Shaping a minibinder for dynein light chain

A tyrosine projects from a strand in the middle of this site on dynein light chain, and the starting design, an 89-residue minibinder, gathers several side chains around it. Every structure and binding effect here is a computed prediction, with no experiment behind it.

Target sequence: MADIKHDSPVSGEASSSPSQQTPKAVIKNVDMSEEMQQESMDIANAAIEKFSVEKDIASSIKKEFDRKYGPTWHVVVGKNFGSYVTHETKHFIYFYIGPLAFLIWRS

Starting binder sequence: MKKKGKFIKIDEKGDINFYDIPEEKLKEYYKGMTKKEIVEEVVEETAEILGVKESELEYKVENGGSIEIKKKSNKDKAYRMFLEGVLEQ

Folding the sequences together gives this model.
Amino acid sequence: MADIKHDSPVSGEASSSPSQQTPKAVIKNVDMSEEMQQESMDIANAAIEKFSVEKDIASSIKKEFDRKYGPTWHVVVGKNFGSYVTHETKHFIYFYIGPLAFLIWRS
Amino acid sequence: MKKKGKFIKIDEKGDINFYDIPEEKLKEYYKGMTKKEIVEEVVEETAEILGVKESELEYKVENGGSIEIKKKSNKDKAYRMFLEGVLEQ
Repeated sequence: MADIKHDSPVSGEASSSPSQQTPKAVIKNVDMSEEMQQESMDIANAAIEKFSVEKDIASSIKKEFDRKYGPTWHVVVGKNFGSYVTHETKHFIYFYIGPLAFLIWRS
Repeated sequence: MKKKGKFIKIDEKGDINFYDIPEEKLKEYYKGMTKKEIVEEVVEETAEILGVKESELEYKVENGGSIEIKKKSNKDKAYRMFLEGVLEQ
């Protein structure tokens, strides 16, 4: 049991970018299970670490959602925008991470 | 009166997909209107776009500046407008 110390190869440490404090997500509007809400935020955080252009971030998130939950998901990433969309119930979330807004929905 | 532009369209599947609307444009469009007036206009436009009477819709205004609209006959879909910065008073 014990040797939880078995280190992951992620040596480590570097592991963190200290997460320097990736800002926590702030949910603004949601119709989605709590488990999927958390997954949305996790996937978005991962996409931000990998891409810097909003369109690439959105594409990365959409592809992961389509893969994990089946098509068809739509994602918009930007700042200070409004929207009007049709979505399946329980499949919509809008949140911020820092200055970026993420709109994710299935239709 | 206000200039009523239809910035909302329905795609081939009958879905509304109008997003990435600059906040400043929304604020200017609704300038001078109360929250109640804005909600009433959105519901009216949605009924018009969907080809139904307003009495066939139900809606809910949520914290954070969104309006969720559903057809009473089909609650598996929602039509959701997000107006943050416009509906917050």

That tyrosine is the target's Tyr84, and the binder's first and fourth strands both make backbone hydrogen bonds to the strand carrying it. Mutations always refer to the binder. Each variant is built on and compared with the template, the best design so far.

Binder Tyr79 rests against target Tyr84 and Thr86. What happens when Y79F removes its hydroxyl?

Result: Predicted affinity is far lower, and no reliable pose emerges. The hydroxyl had no identified hydrogen bond to the target, so the contacts leave this unexplained.

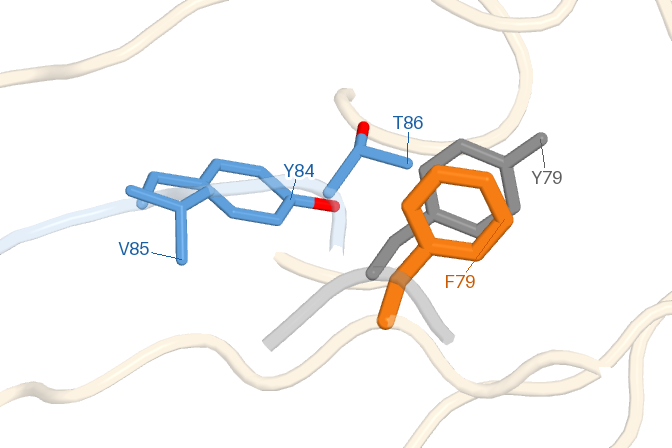
Y79F overlaid on the earlier pose near target Tyr84 and Thr86, with the old side chain gray, the new one orange and target residues blue. Dashes in these pictures mark polar contacts in a single prediction; only those that persist from model to model count as bonds in the text.

Binder Glu84 forms a salt bridge with target Lys28 and a hydrogen bond with Tyr96. How does E84L fare?

Result: It is predicted to destabilize the complex severely, leaving the pose uncertain. Leucine can make neither interaction, which probably accounts for the loss.

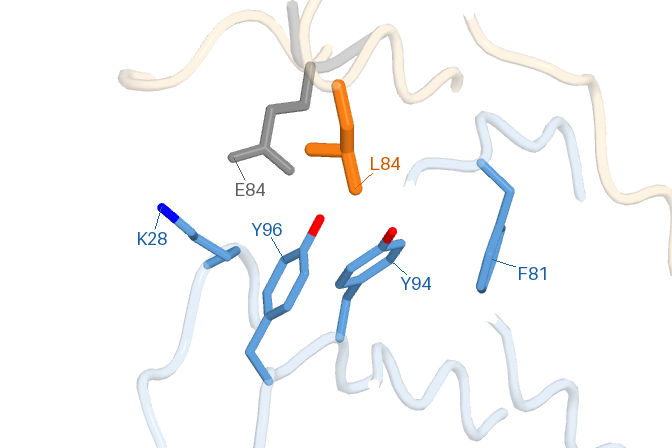
E84L overlaid on the earlier pose near target Lys28 and Tyr96.

Binder Phe82 lies against target Asn29 and Tyr94, its backbone bonded to Ser83. What does F82Q do?

Result: The mutation is predicted to boost binding, and it enters the template. Glutamine keeps the backbone bond and the Tyr94 contact, though packing on Asn29 goes. A flexible amide may suit these partly polar surroundings better than a phenyl ring.

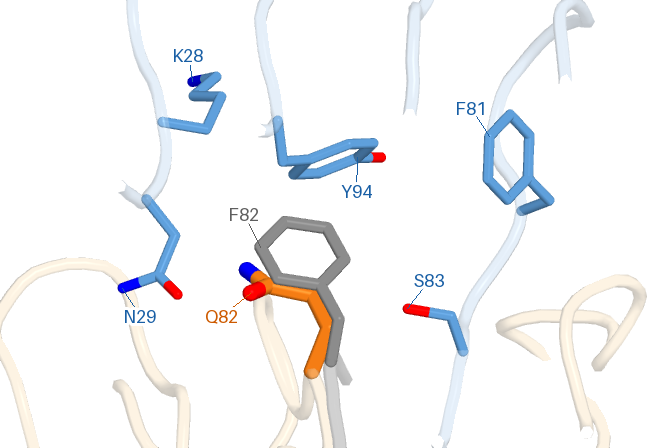
F82Q with target Asn29, Ser83 and Tyr94.

Binder Arg80 hydrogen-bonds to target Asn29 and His87, pairs with the charge of Asp31, packs against His87 and Phe92, and bonds to Val85 through its backbone. What follows from R80Y?

Result: This variant is far inferior by the score and has no dependable pose. A rigid, neutral ring probably cannot reach the several partners that arginine's guanidinium group serves.

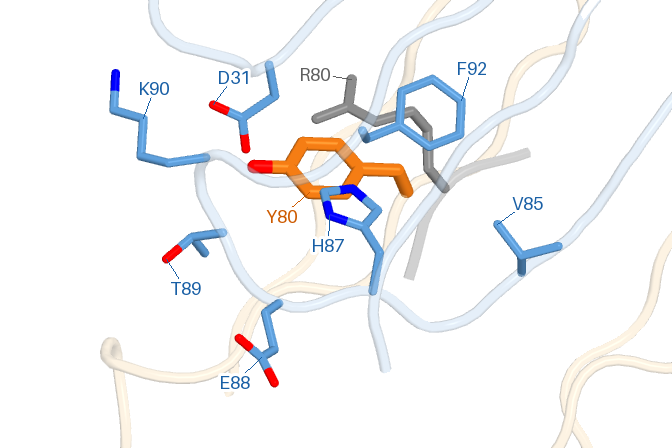
R80Y overlaid on the earlier pose near target Asp31, His87 and Phe92.

Binder Tyr19 covers target Val76 and Trp105, Lys75 grazes Thr89, and Arg80 holds its polar network. What about Y19L, K75M and R80K together?

Result: Predicted affinity is lower. Leu19 only brushes target Gly82 and Ser83, and Met75 stays marginal. Lys80 keeps Asn29, Val85 and Phe92 but loses Asp31 and His87, while binder Ser66 releases Asn29. Either the lost aromatic packing or the thinner network could be responsible.

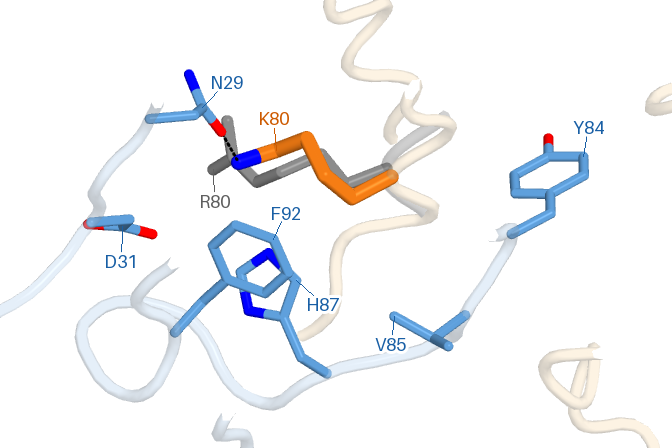
R80K with target Asn29, Asp31, His87 and Phe92.

Binder Asp76, in a loop, meets target Thr89 backbone to backbone. Does D76V matter?

Result: Predicted affinity is essentially unchanged, and the template stays. Valine preserves that bond and adds another from its backbone to Thr89, suggesting that the main chain does the work here.

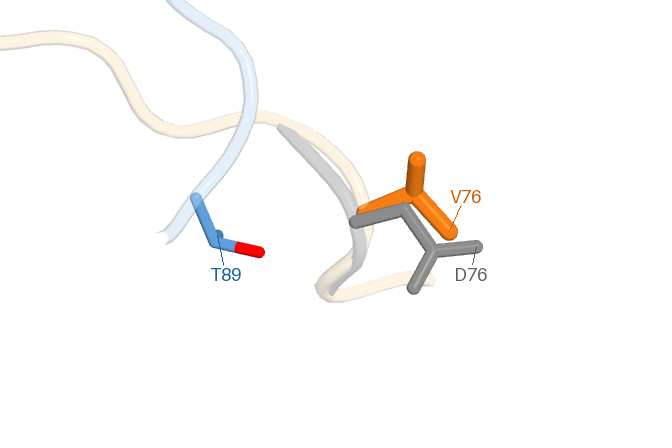
D76V with target Thr89.

Binder Thr46, on the second helix, hydrogen-bonds to target Tyr84. What is the effect of T46I?

Result: It is predicted to diminish binding sharply, with no trustworthy pose. Isoleucine is also branched, but it is larger and lacks the hydroxyl, so crowding or the missing bond may be the cause.

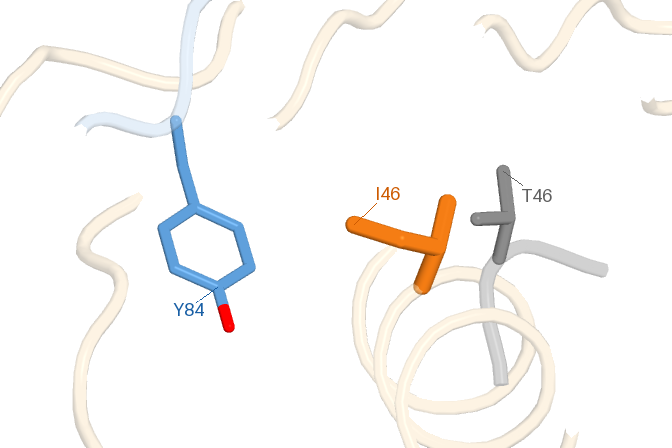
T46I with target Tyr84.

Binder Met81 packs against target Tyr84, Tyr19 against Val76 and Trp105, and Arg80 reaches Asn29, Asp31 and His87. Where do Y19E, R80S and M81Y lead?

Result: The trio is predicted to destabilize the complex greatly, and its placement is unresolved. A charge at a hydrophobic patch, a much shorter residue 80 and a bulkier residue 81 are all plausible causes that cannot be separated.

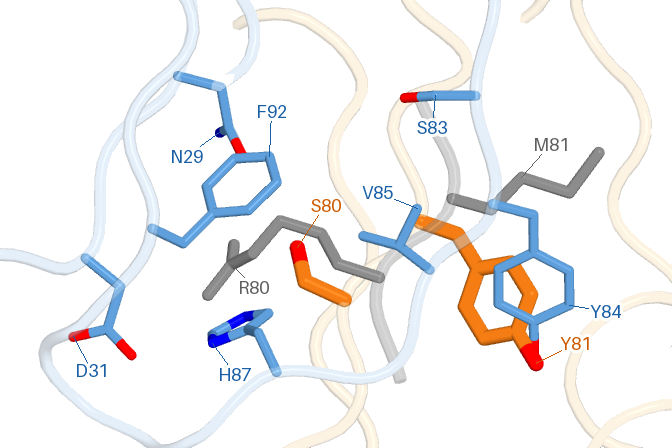
R80S and M81Y overlaid on the earlier pose near target Asp31, Tyr84 and His87.

Binder Asn17 skims target Tyr84, Val85 and Trp105; Ile21 bonds to Gly82 and packs there and on Ser83; Gln82 bonds to Ser83 and touches Tyr94. How do N17S, I21L and Q82G compare?

Result: Predicted affinity is much lower. Ser17 remains peripheral, while Leu21 and Gly82 of the binder keep their backbone bonds but lose their packing. Binder Ile8 leaves target Tyr84, and Glu62 and Arg80 lose their bonds to target Asn29. Glycine may loosen the strand, although no mutation is isolated.

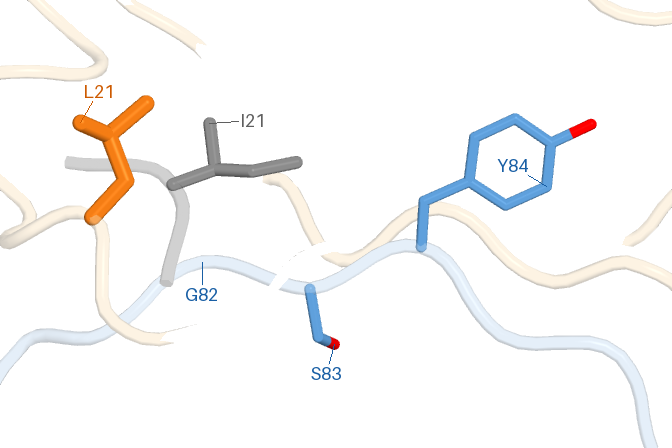
I21L with target Gly82, Ser83 and Tyr84.

Binder Arg80 combines polar bonds with packing on target His87 and Phe92. What does R80F make of that position?

Result: By the score it is far inferior, and no convincing pose appears. As with tyrosine, an aromatic ring seems a poor substitute for a long, charged hydrogen-bond donor.

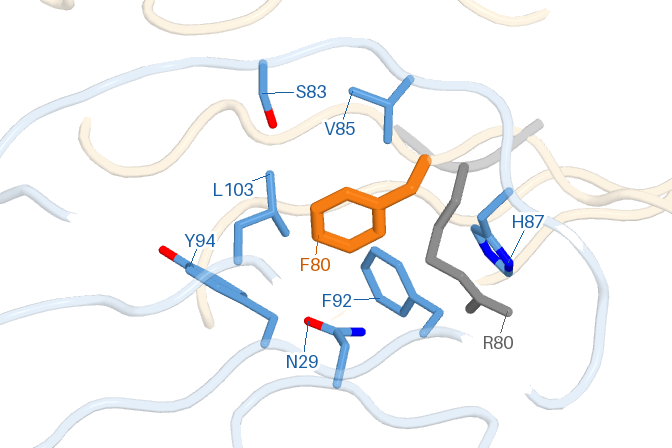
R80F with target Asn29, His87 and Phe92.

Binder Ile16 packs on target Tyr84 and Val85 and bonds to Thr86 through its backbone. What if I16F accompanies R80L, at the arginine facing target Asn29 and Asp31?

Result: The pair is predicted to diminish binding heavily, without a settled pose. Leucine cannot supply arginine's polar bonds, which fits the earlier replacements, but the bulk of Phe16 may contribute too.

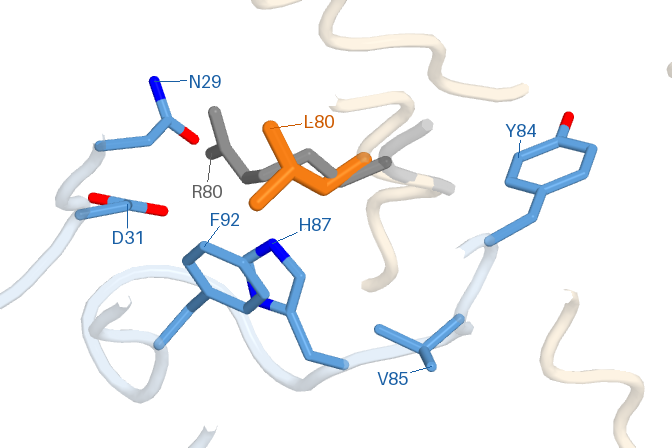
R80L overlaid on the earlier pose near target Asn29, Asp31 and His87.

Binder Ile21 sits on target Gly82 and Ser83, and Met81 on Tyr84. What do I21L and M81L bring?

Result: The variant is inferior by the score. Both leucines retain the old contacts, so the explanation may lie in finer details of shape.

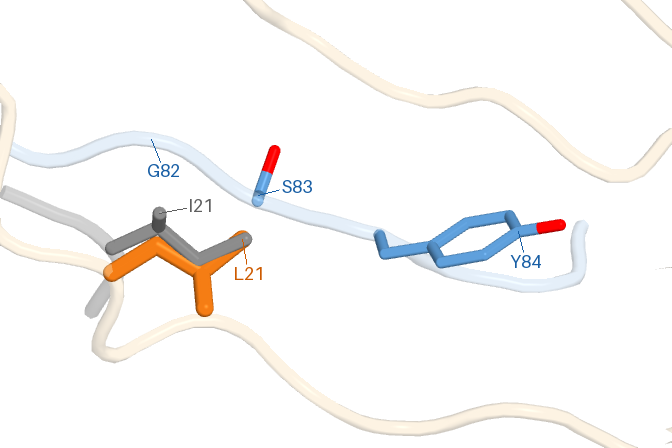
I21L beside target Gly82, Ser83 and Tyr84.

Binder Ile16 engages target Tyr84 through Thr86, Gly64 lightly meets Lys28, and Lys77 skirts Thr86, His87 and Thr89. How do I16K, G64S and K77Q turn out?

Result: They are predicted to destabilize the complex. Ser64 gains hydrogen bonds to target Asn29 and the Lys28 backbone, and Gln77 stays marginal. Lys16, however, loses its packing and backbone bonds, and binder Asp15 leaves target Thr86. Those losses probably outweigh the gains.

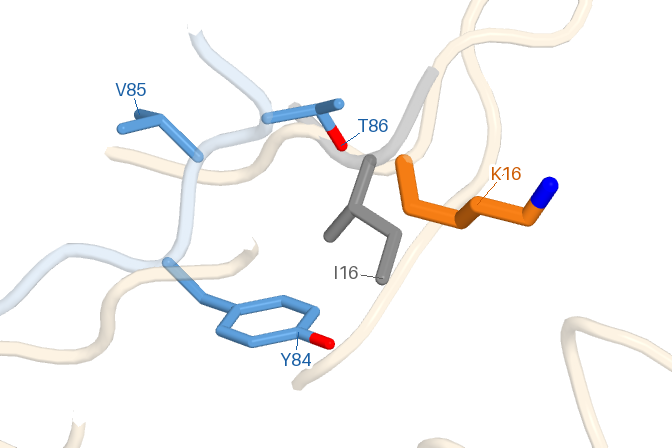
I16K with target Tyr84, Val85 and Thr86.

Binder Phe18 and Asp76 make backbone bonds to target Tyr84 and Thr89, respectively, while Asp20 grazes Phe81 and Gly82. What comes of F18I, D20I and D76H?

Result: Predicted affinity drops. Ile18 packs on target His74 and Trp105, Ile20 on Val76 and Phe81, and His76 keeps its bond. Binder Asn17 and Tyr19 take over the backbone bonds of residues 16 and 18. The strand has apparently slipped by a residue, and the new hydrophobic contacts seem not to compensate.

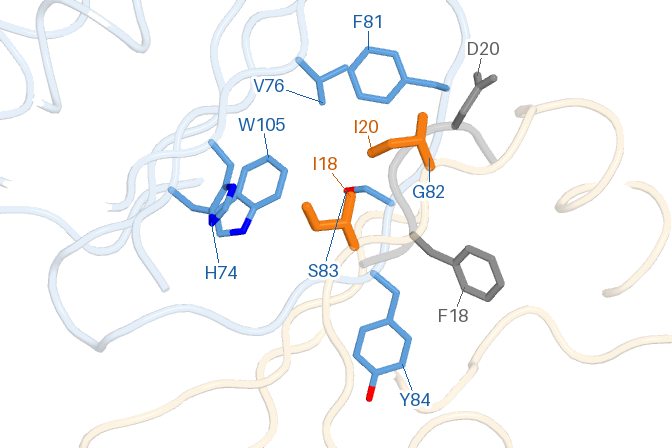
F18I and D20I with target His74, Val76, Phe81 and Trp105.

Binder Asn17 makes only glancing contact with target Tyr84, Val85 and Trp105. What does N17Y change?

Result: It is predicted to diminish binding. The ring does pack against Trp105, so the contacts offer no clear reason.

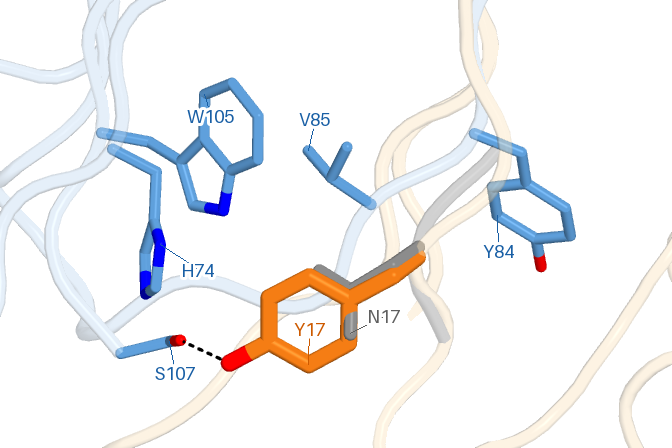
N17Y with target Tyr84, Val85 and Trp105.

Binder Asp15 rests on target Thr86, Asp20 brushes Phe81 and Gly82, and Ser66 hydrogen-bonds to Asn29. How do D15N, D20G and S66A perform?

Result: Together they are predicted to stabilize the complex, and all join the template. Asn15 keeps its contact, Gly20 makes a backbone bond to target Gly82, and Ala66 packs on Asn29, which also bonds to the backbone of binder Asn63. Binder Glu84 loses its salt bridge, and Ile49 replaces Tyr79 against target Tyr84. Closer strand pairing may help, but the credit is shared.

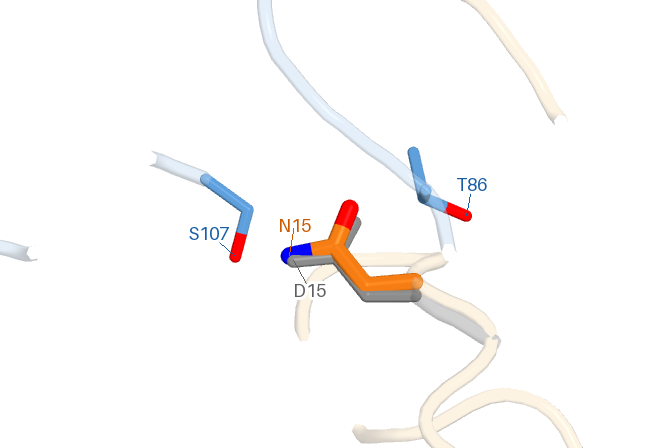
D15N with target Thr86 and Ser107.

Binder Gly5 has no lasting target contact, and Glu68 lies near the like charge of target Asp31. What happens with G5L and E68R?

Result: Predicted affinity is higher, and both are kept. Leu5 packs on target Tyr84, where binder Tyr79 returns and Ile49 withdraws. Arg68 finds no steady partner. Added packing, relief of repulsion or both could explain the gain.

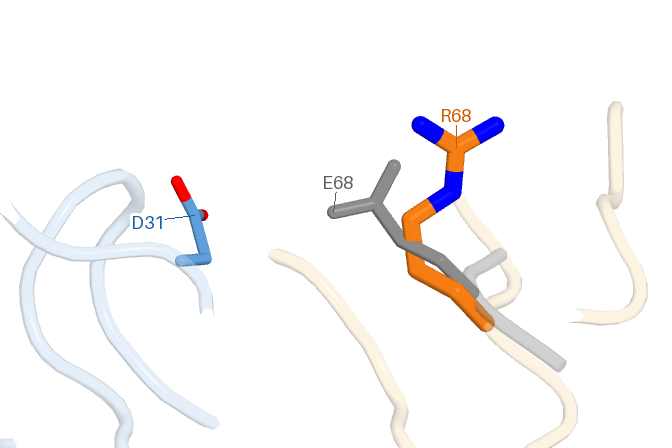
E68R with target Asp31.

This last variant is the best overall. Carrying G5L, D15N, D20G, S66A, E68R and F82Q, it is far superior to the start by the score and has a confidently modelled interface.

Final binder sequence: MKKKLKFIKIDEKGNINFYGIPEEKLKEYYKGMTKKEIVEEVVEETAEILGVKESELEYKVENGGAIRIKKKSNKDKAYRMQLEGVLEQ

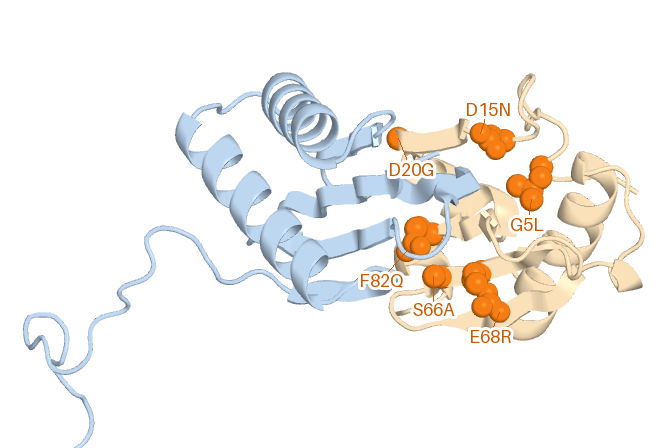
The final complex, with the target pale blue, the binder pale orange and side chains differing from the start as orange spheres.

What does this target want? The predictions favor backbone pairing along its stretch from Gly82 to His87, with the binder's first strand kept in register. Around target Tyr84, they favor nonpolar packing from binder Leu5, Ile8, Ile16 and Met81, together with Tyr79 and the hydroxyl of Thr46. Binder Tyr19 supplies an aromatic cover for target Val76 and Trp105.

On the polar side, they favor arginine at binder position 80, which ends up bonded to target Asn29 and His87 without its Asp31 salt bridge. Glutamine is preferred to phenylalanine at 82, and glutamate at 84 faces target Lys28, Tyr94 and Tyr96. Small residues at 20 and 66 and removal of the acid at 68 are supported only in combinations. The predictions argue against hydrophobic replacements at binder positions 46, 80 and 84, and against assuming that a conservative swap is harmless or an extra contact helpful.